The target is a HEAT repeat protein from Catenibacillus scindens.

Target sequence: MSKLDKVQKVVHKGKVHELVKLTQDKEEEIRMAAVSGLGEVGGDDGFNALIALLESEDEEIKIAAVKALAIVNNDHAETHLRYLMEHDSNPKIQEAIRKSLSILSKSSH

Starting nanobody, numbered sequentially along the chain: QVQLQESGGGLVQAGGSLRLSCAASGNVSIIFSMGWYRQAPGKEREFVAGIVGRRTMYADSVKGRFTISRDNAKNTVYLQMNSLKPEDTAVYYCAADTFPSVGTYWGQGTQVTVSS

Computed backbone of the complex, before any changes:
């Protein structure tokens, strides 16, 4: 069983704490799957974990968290993304935020 | 690292229907979103429909006529196009975004021609 298969099992079981640990994995693909998985699991715990990742010093983790907030079903995602847009001047973060806000404002359920 | 292959295009009379397919292969586990764009001769490529997680999105010009759906087991997205109009004539491109990339993967396109 691949490490990526293990991540998918953790997502299926909804184990947010294990996903958070996997966001620090040495392999980029595993880190990205873990952040995506937090968005898929959602709930208060998954959402709060994503909000914490918005403070990451790792640009790729931060971008992934911004994207995962477009997946999570939480009414407060837009507010946090708008705050980050006002307080992070990185052009890549700005672009990722604009994409996620567009998805959240224009999507149908 | 992600490859996209469109199919299902063709010639159809106005009012008719077509179903486009886009099969994804390669590193599909990190796909964030998939969708469809189209480009008519002499025009810029434009967004048609997209799917991100469970959310779907449509351009205003196709709302109510087109439906995007996904089969996760096959890593395939579909575009059901009903009530087709001559102005829907274009090359239709499948697109995918991945984590954490800001870039977009594109298919080679499939021609849709709607005759009056």
């Amino acid at each position: 069983m691949s490490k990526l298969d293990k991540v998918q099992k953790v997502v299926h079981k909804g184990k947010v704490h294990e996903l958070v640990k996997l966001t620090q994995d040495k392999e980029e693909e595993i880190r990205m799957a873990a952040v995506s998985g937090l968005g898929e699991v959602g709930g208060d715990d998954g959402f709060n974990a994503l909000i914490a990742l918005l403070e990451s010093e790792d640009e790729e983790i931060k971008i992934a968290a911004v994207k995962a907030l477009a997946i999570v079903n939480n009414d407060h995602a837009e507010t946090h993304l708008r705050y980050l847009m006002e307080h992070d001047s990185n052009p890549k973060i700005q672009e990722a935020i604009r994409k996620s806000l567009s998805i959240l404002s224009k999507s149908s359920h | 690292q992600v490859q996209l292959q469109e199919s299902g295009g063709g010639l159809v009379q106005a009012g008719g229907s077509l179903r486009l397919s886009c099969a994804a292969s390669g590193n599909v586990s990190i796909i964030f979103s998939m969708g469809w764009y189209r480009q008519a001769p002499g025009k810029e490529r434009e967004f048609v429909a997209g799917i991100v997680g469970r959310r779907t999105m449509y351009a205003d010009s196709v709302k109510g006529r087109f439906t995007i759906s996904r089969d996760n087991a096959k890593n395939t997205v579909y575009l059901q196009m009903n009530s087709l109009k001559p102005e829907d004539t274009a090359v239709y491109y499948c697109a995918a975004d991945t984590f954490p990339s800001v870039g977009t993967y594109w298919g080679q396109g499939t021609q849709v021609t709607v005759s009056s």

All the structures and binding outcomes here are computed from models of the complex, not measured.

Round one makes S29R and M57D. The binder's Ser29 (CDR1) touches the target's Leu4 and hydrogen bonds to Glu29, while Met57 (CDR2) rests on the target's Ile103 and Ser107. If both substitutions are applied, predicted binding goes up sharply. Arg29 lies against Leu4 and Glu29, and Asp57 forms a salt bridge with the target's Lys106. Charge matching probably helps, though the credit can't be divided. This becomes the parent sequence.

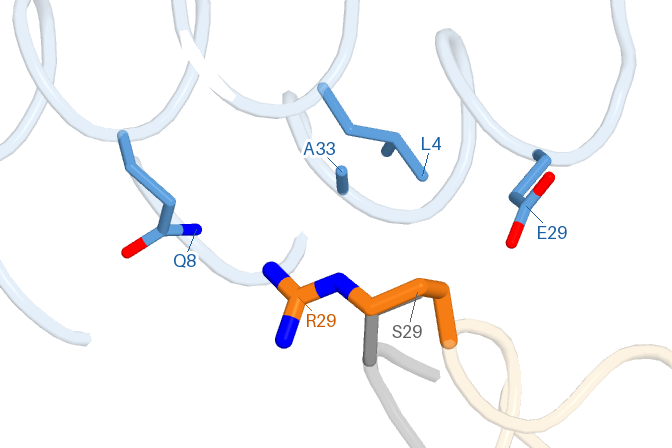
S29R near the target's Leu4 and Glu29, with the old side chain gray, the new one orange and target residues blue. These views use one predicted model apiece and draw its polar contacts as dashes; the text follows the consensus of the predictions, so the two can differ.

Round two tries R29S, I30L and D57E, replacing the binder's contacts with Leu4 and Glu29, with Met32, and with Lys106, respectively. Here's the takeaway: predicted binding deteriorates badly. No reliable pose emerges, so contacts can't show why even this mild-looking set fares so poorly.

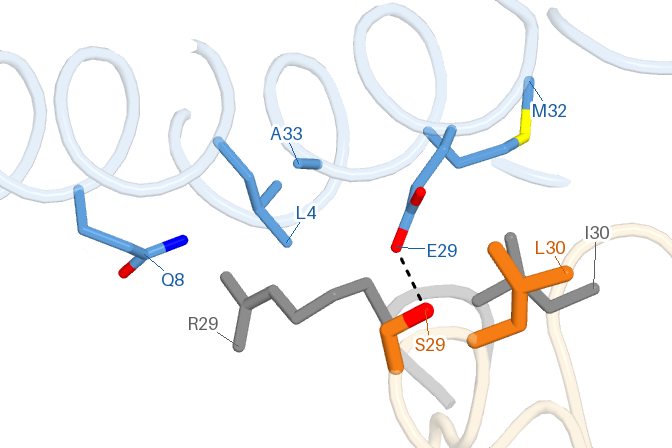
R29S and I30L near the target's Leu4, Glu29 and Met32.

Round three pairs I30K with G53S. The binder's Ile30 sits on the target's Met32, and Gly53 grazes the target's Ile71. What happens to predicted binding is that it drops steeply. The model can't place this variant with confidence, leaving the cause open.

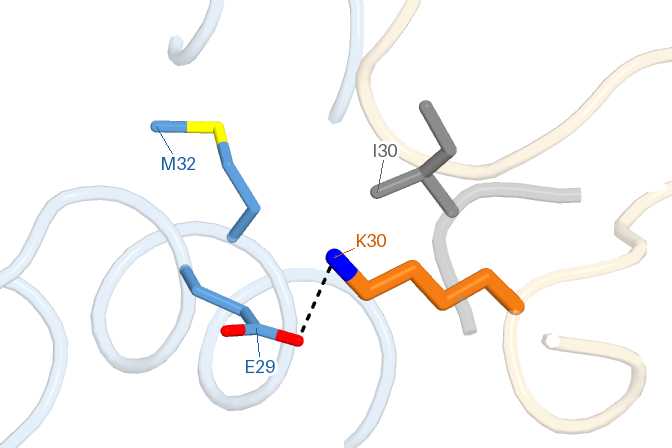
I30K beside the target's Glu29 and Met32.

Round four brings V52E, F99L and V102D. Val52 touches the target's Ile103; in CDR3, Phe99 lies on the target's Ser36, Ala64 and Lys67, and Val102 on Lys92, Glu95 and Ala96. Bearing these substitutions, the binder is predicted to bind far less strongly. Its pose is uncertain, but putting acids into two greasy contacts could be costly.

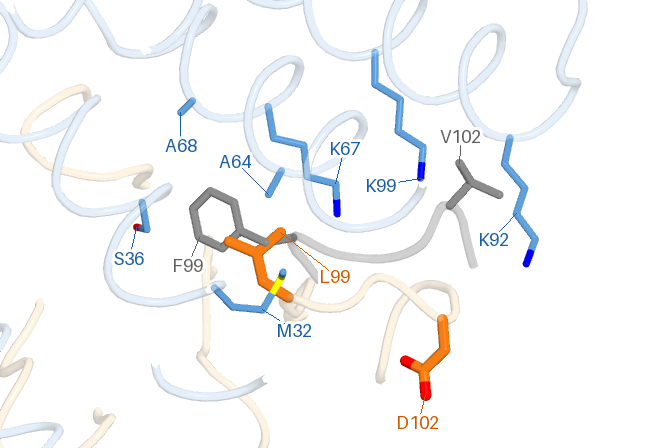
F99L and V102D with the target's Ala64, Lys67 and Lys92.

Round five combines R29N and F32Y. Arg29 leans on the target's Leu4 and Glu29, and Phe32 on its Lys67 and Ile103. Seemingly, the variant's computed affinity is much lower than the parent sequence's. With no dependable pose, losing a positive charge near Glu29 is only a suspect.

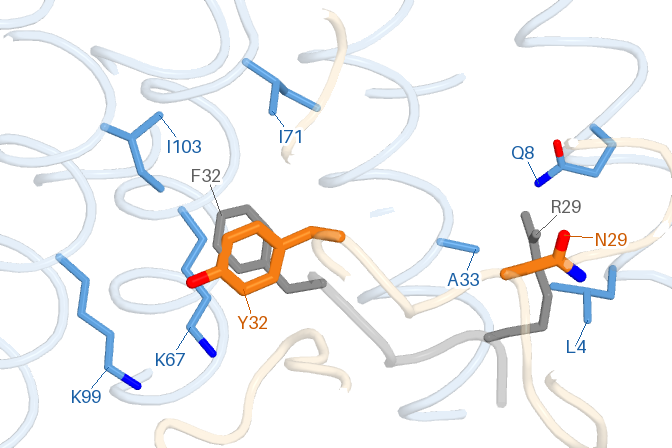
R29N and F32Y near the target's Leu4, Lys67 and Ile103.

Round six makes N27K, G53S and P100G. Asn27 touches the target's Glu29, Gly53 skims its Ile71, and Pro100 rests on its Met32 and Glu60. Grafting these onto the parent sequence greatly improves its predicted grip. Lys27 forms a salt bridge with the target's Glu28, Ser53 settles against Ile71, and the binder's Val28 and Arg29 backbones hydrogen bond to Glu29. Gly100 makes only glancing contact, so removing proline may let the loops seat better. All three carry forward.

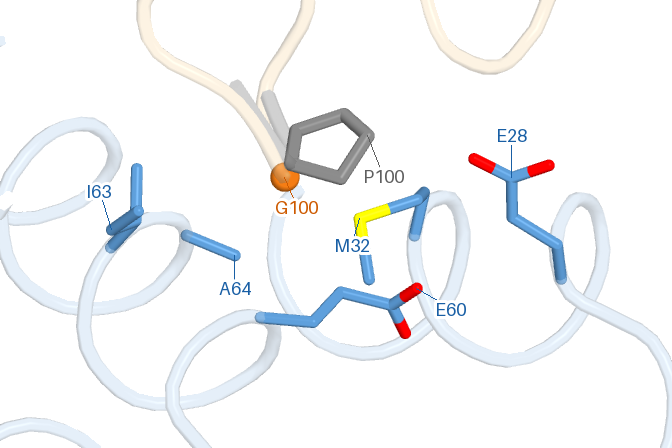
P100G beside the target's Met32, Glu60 and Ile63.

Round seven tries I30N, D97Y and V102E. Ile30 touches the target's Glu28, Glu29 and Met32, Asp97 pairs with its Lys99, and Val102 meets its Lys92 and Glu95. If these are applied, predicted binding falls a long way. No trustworthy pose results; removing the Lys99 salt bridge and placing an acid near Glu95 are plausible costs.

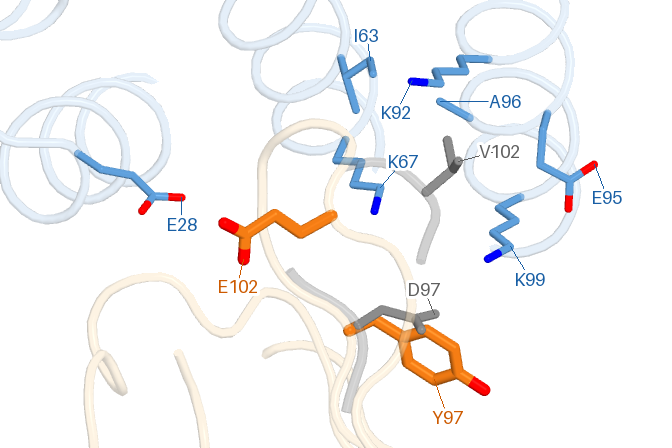
V102E and D97Y, overlaid on the earlier design's pose, near the target's Glu95 and Lys99.

Round eight makes R29K, F99Y and S101G. Arg29 contacts the target's Leu4 and Glu29, Phe99 nestles among its Met32, Ser36, Ala64, Lys67 and Ala68, and Ser101's backbone bonds to Lys67. The takeaway: predicted binding holds about steady. Lys29 and Gly101 preserve the old contacts, while Tyr99 gains a hydrogen bond to Ser36 but leaves Lys67. Charge, ring and backbone bond all survive, which probably explains the tie. The parent sequence stays.

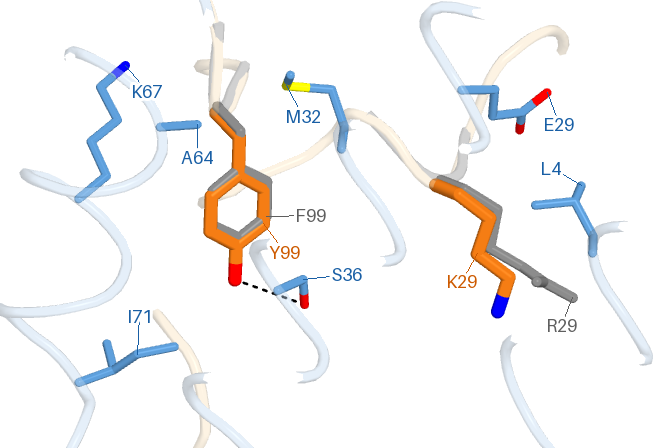
F99Y and R29K with the target's Glu29, Ser36 and Ala64.

Round nine combines R29L, F99W and G100Y. Arg29 holds the target's Glu29, Phe99 fills the site by its Ala64, and Gly100 brushes its Met32 and Glu60. What happens to predicted binding is that it plunges. Trp99 reaches the target's Ile71 and Tyr100 bonds to Glu28, but both CDR1 backbone bonds to Glu29 disappear. The added bulk may displace CDR1.

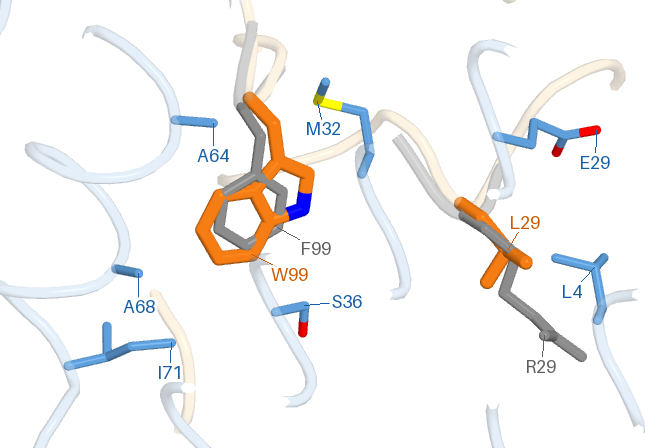
F99W and R29L near the target's Glu29, Met32 and Ile71.

Round ten brings I30V, F32W and T104S. Ile30 touches the target's Glu28, Glu29 and Met32, Phe32 its Lys67 and Ile103, and Thr104 just reaches its Lys99. Bearing these, the binder is predicted to bind with roughly unchanged strength. Trp32 adds a hydrogen bond to Lys67's backbone, while Val30 loses Glu28 and the binder's Arg55 loses its bond to the target's Ala70. Gains and losses apparently cancel, and nothing is kept.

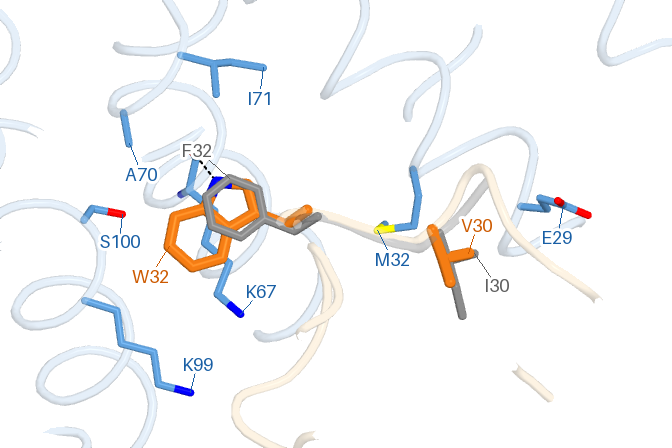
F32W and I30V with the target's Met32, Lys67 and Lys99.

Round eleven tries K27L, F32I and G100V. Lys27 pairs with the target's Glu28, Phe32 lies on its Lys67 and Ile103, and Gly100 skims its Met32. Seemingly, computed affinity is far below the parent sequence's. The model finds no convincing placement; a lost charge, a lost ring or crowding at 100 could each contribute.

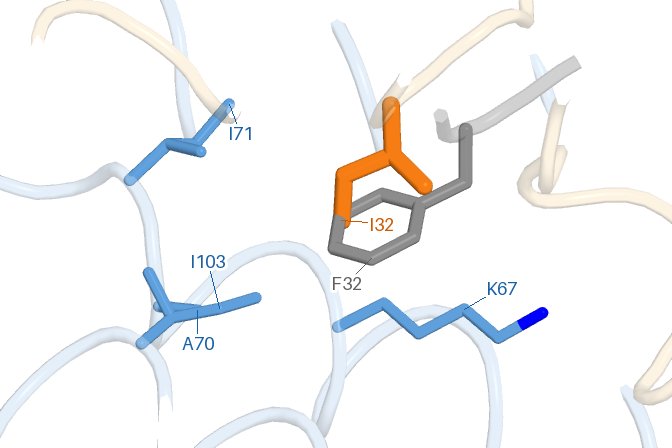
F32I beside the target's Lys67, Ile71 and Ile103.

Round twelve makes G26S, R55S and G100D. Gly26 grazes the target's Glu29, Arg55 bonds to its Ala70 backbone and touches Ser107, and Gly100 sits by its Glu60. Grafting these on loosens the predicted grip considerably. Ser55 no longer reaches Ala70, and Asp100 lands near the target's Glu28 and Glu60, where repulsion is likely. Arg29 takes over the Glu28 salt bridge from Lys27.

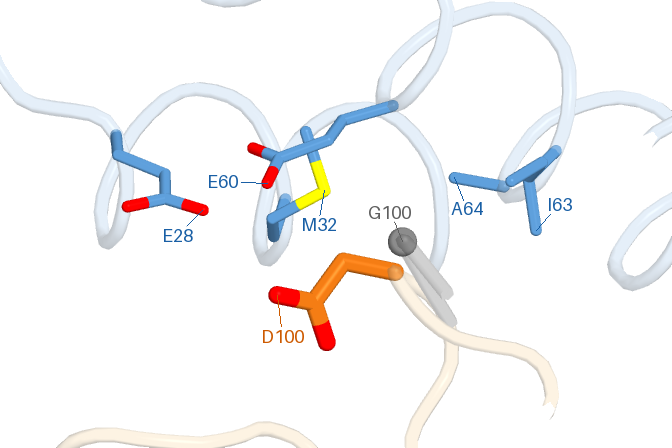
G100D near the target's Glu28 and Glu60.

Round thirteen combines R55T, F99V and V102Y. Arg55 holds the target's Ala70, Phe99 spans its Met32 to Ala68 patch, and Val102 touches its Lys92 and Glu95. If these are applied, predicted binding goes down heavily. The pose shifts: Val99 keeps only Met32, Tyr102 moves to the target's Glu28, and CDR1 loses its backbone bonds to Glu29. Valine is probably too small to anchor CDR3.

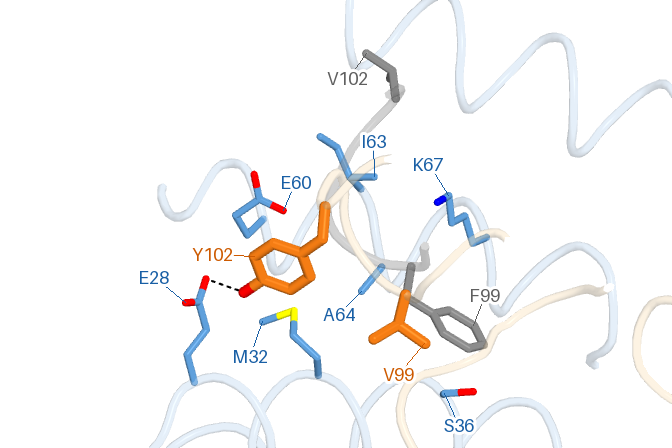
F99V and V102Y with the target's Glu28, Met32 and Ala64.

Round fourteen tries K27R, G100L and V102W. Lys27 pairs with the target's Glu28, Gly100 lightly meets its Met32, and Val102 rests on its Lys92 and Glu95. The takeaway: predicted binding deteriorates markedly. Arg27 switches to Glu29, Leu100 presses on Glu28 and Met32, and Trp102 retains only Lys92. CDR1's backbone bonds vanish again, consistent with crowding from CDR3.

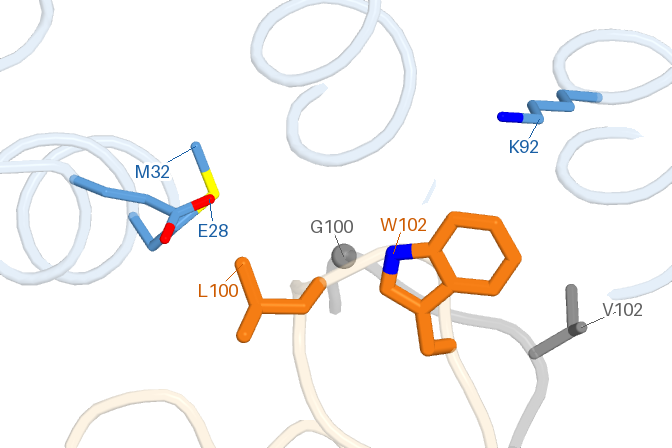
V102W and G100L near the target's Glu28, Met32 and Lys92, with the old binder overlaid on the new pose.

Round fifteen brings G26H, F32L and V52N. Gly26 hardly meets the target's Glu29, while Phe32 and Val52 both contact its Ile103. What happens to predicted binding is that it falls sharply. The pose is unresolved, though thinning the hydrophobic cover on Ile103 is a reasonable guess at the cause.

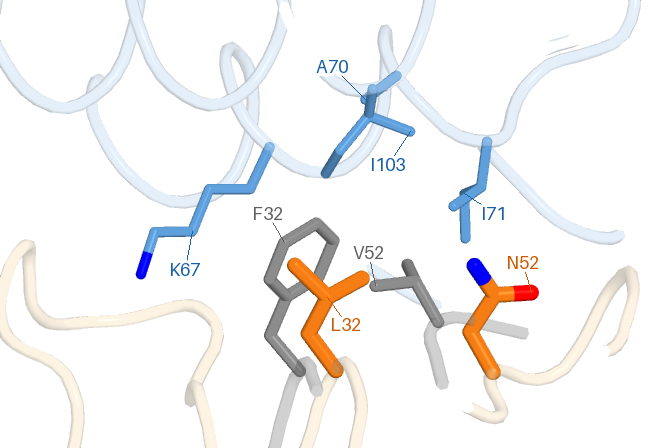
F32L and V52N around the target's Lys67 and Ile103.

Round sixteen makes I30L, D57A and G100S. Ile30 touches the target's Glu28, Glu29 and Met32, Asp57 pairs with its Lys106, and Gly100 skims Met32. Bearing these, the binder is expected to bind much less strongly. Ala57 can't form the salt bridge, and although Ser100 bonds to Glu28, CDR1's backbone bonds are lost. Even a small side chain at 100 may disturb the fit.

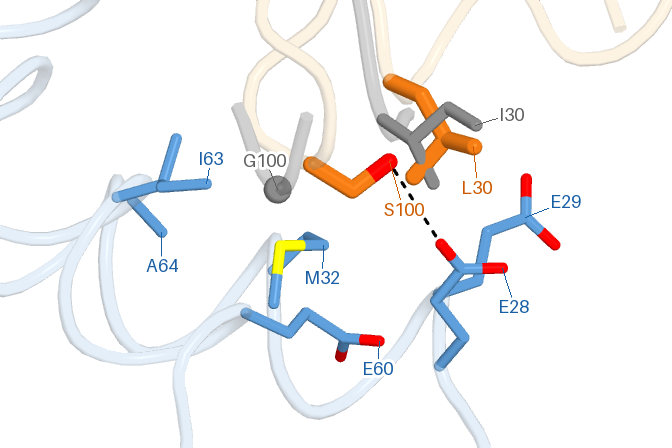
I30L and G100S beside the target's Glu28, Glu29 and Met32.

Round seventeen combines I30K, G103D and T104L. Ile30 lies on the target's Glu28, Glu29 and Met32, Gly103 has no lasting contact, and Thr104 grazes the target's Lys99. Seemingly, computed affinity is higher than the parent sequence's. Lys30 keeps those contacts and replaces Lys27 as Glu28's salt bridge partner, and the binder's Asp97 now also pairs with the target's Lys67. Asp103 and Leu104 add no real contact but could act indirectly. All three are kept. I30K and G53S fared badly together in round three, so context evidently matters.

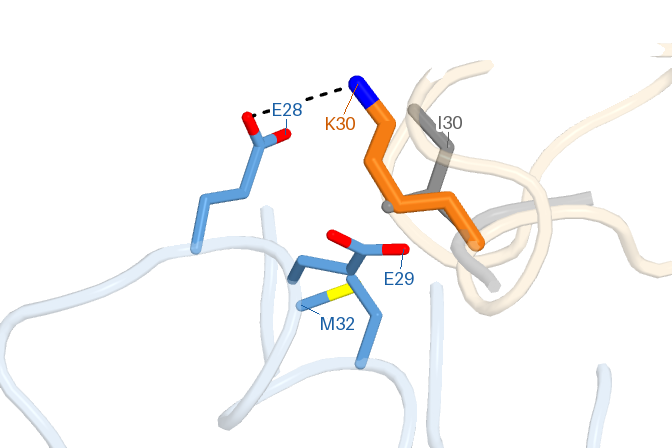
I30K with the target's Glu28, Glu29 and Met32.

Round eighteen tries V28Y, R29L and V102S. The Val28 and Arg29 backbones bond to the target's Glu29, Arg29 also touches its Leu4 and Ala33, and Val102 meets its Lys92 and Glu95. Grafting these on greatly loosens the predicted grip. Tyr28 touches Glu29, but Leu29 loses steady contact, Lys30 loses its salt bridge, and Ser102 keeps only Lys92. CDR1 appears to peel away from the acidic patch.

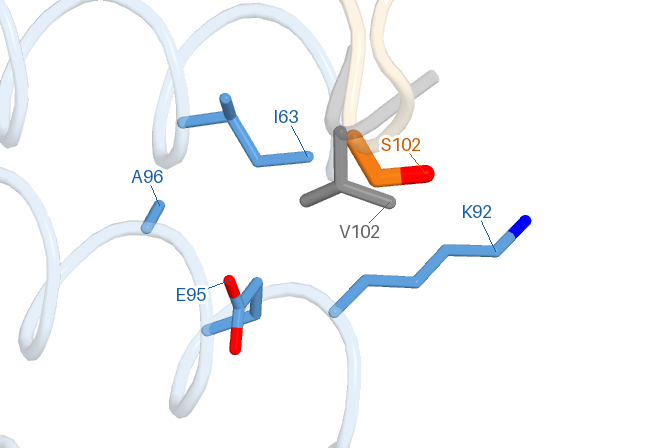
V102S near the target's Lys92, Glu95 and Ala96.

The best design overall comes from round seventeen, with a confidently modelled interface and far better predicted binding than the start: QVQLQESGGGLVQAGGSLRLSCAASGKVRKIFSMGWYRQAPGKEREFVAGIVSRRTDYADSVKGRFTISRDNAKNTVYLQMNSLKPEDTAVYYCAADTFGSVDLYWGQGTQVTVSS

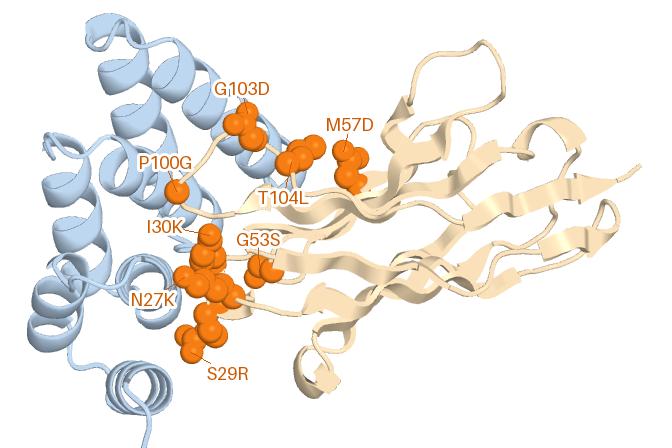
The final complex, with the target pale blue, the binder pale orange and side chains changed from the start as orange spheres.

Since substitutions always came in groups, each preference is an inference. The predictions favor positive side chains at binder positions 27, 29 and 30, facing the target's Glu28 and Glu29, and aspartates at 57 and 97, facing its Lys106, Lys67 and Lys99. They favor Phe or Tyr at 99 against the target's Met32 and Ala64, Phe or Trp at 32 with Val52 over its Ile103, Ser53 on its Ile71, and Arg55 reaching its Ala70 backbone. Glycine suits position 100 and valine suits 102. They disfavor side chains at 100, especially bulky or acidic ones, uncharged residues at 29, aliphatic replacements at 32 or 99, and changes that cost CDR1 its backbone bonds to the target's Glu29.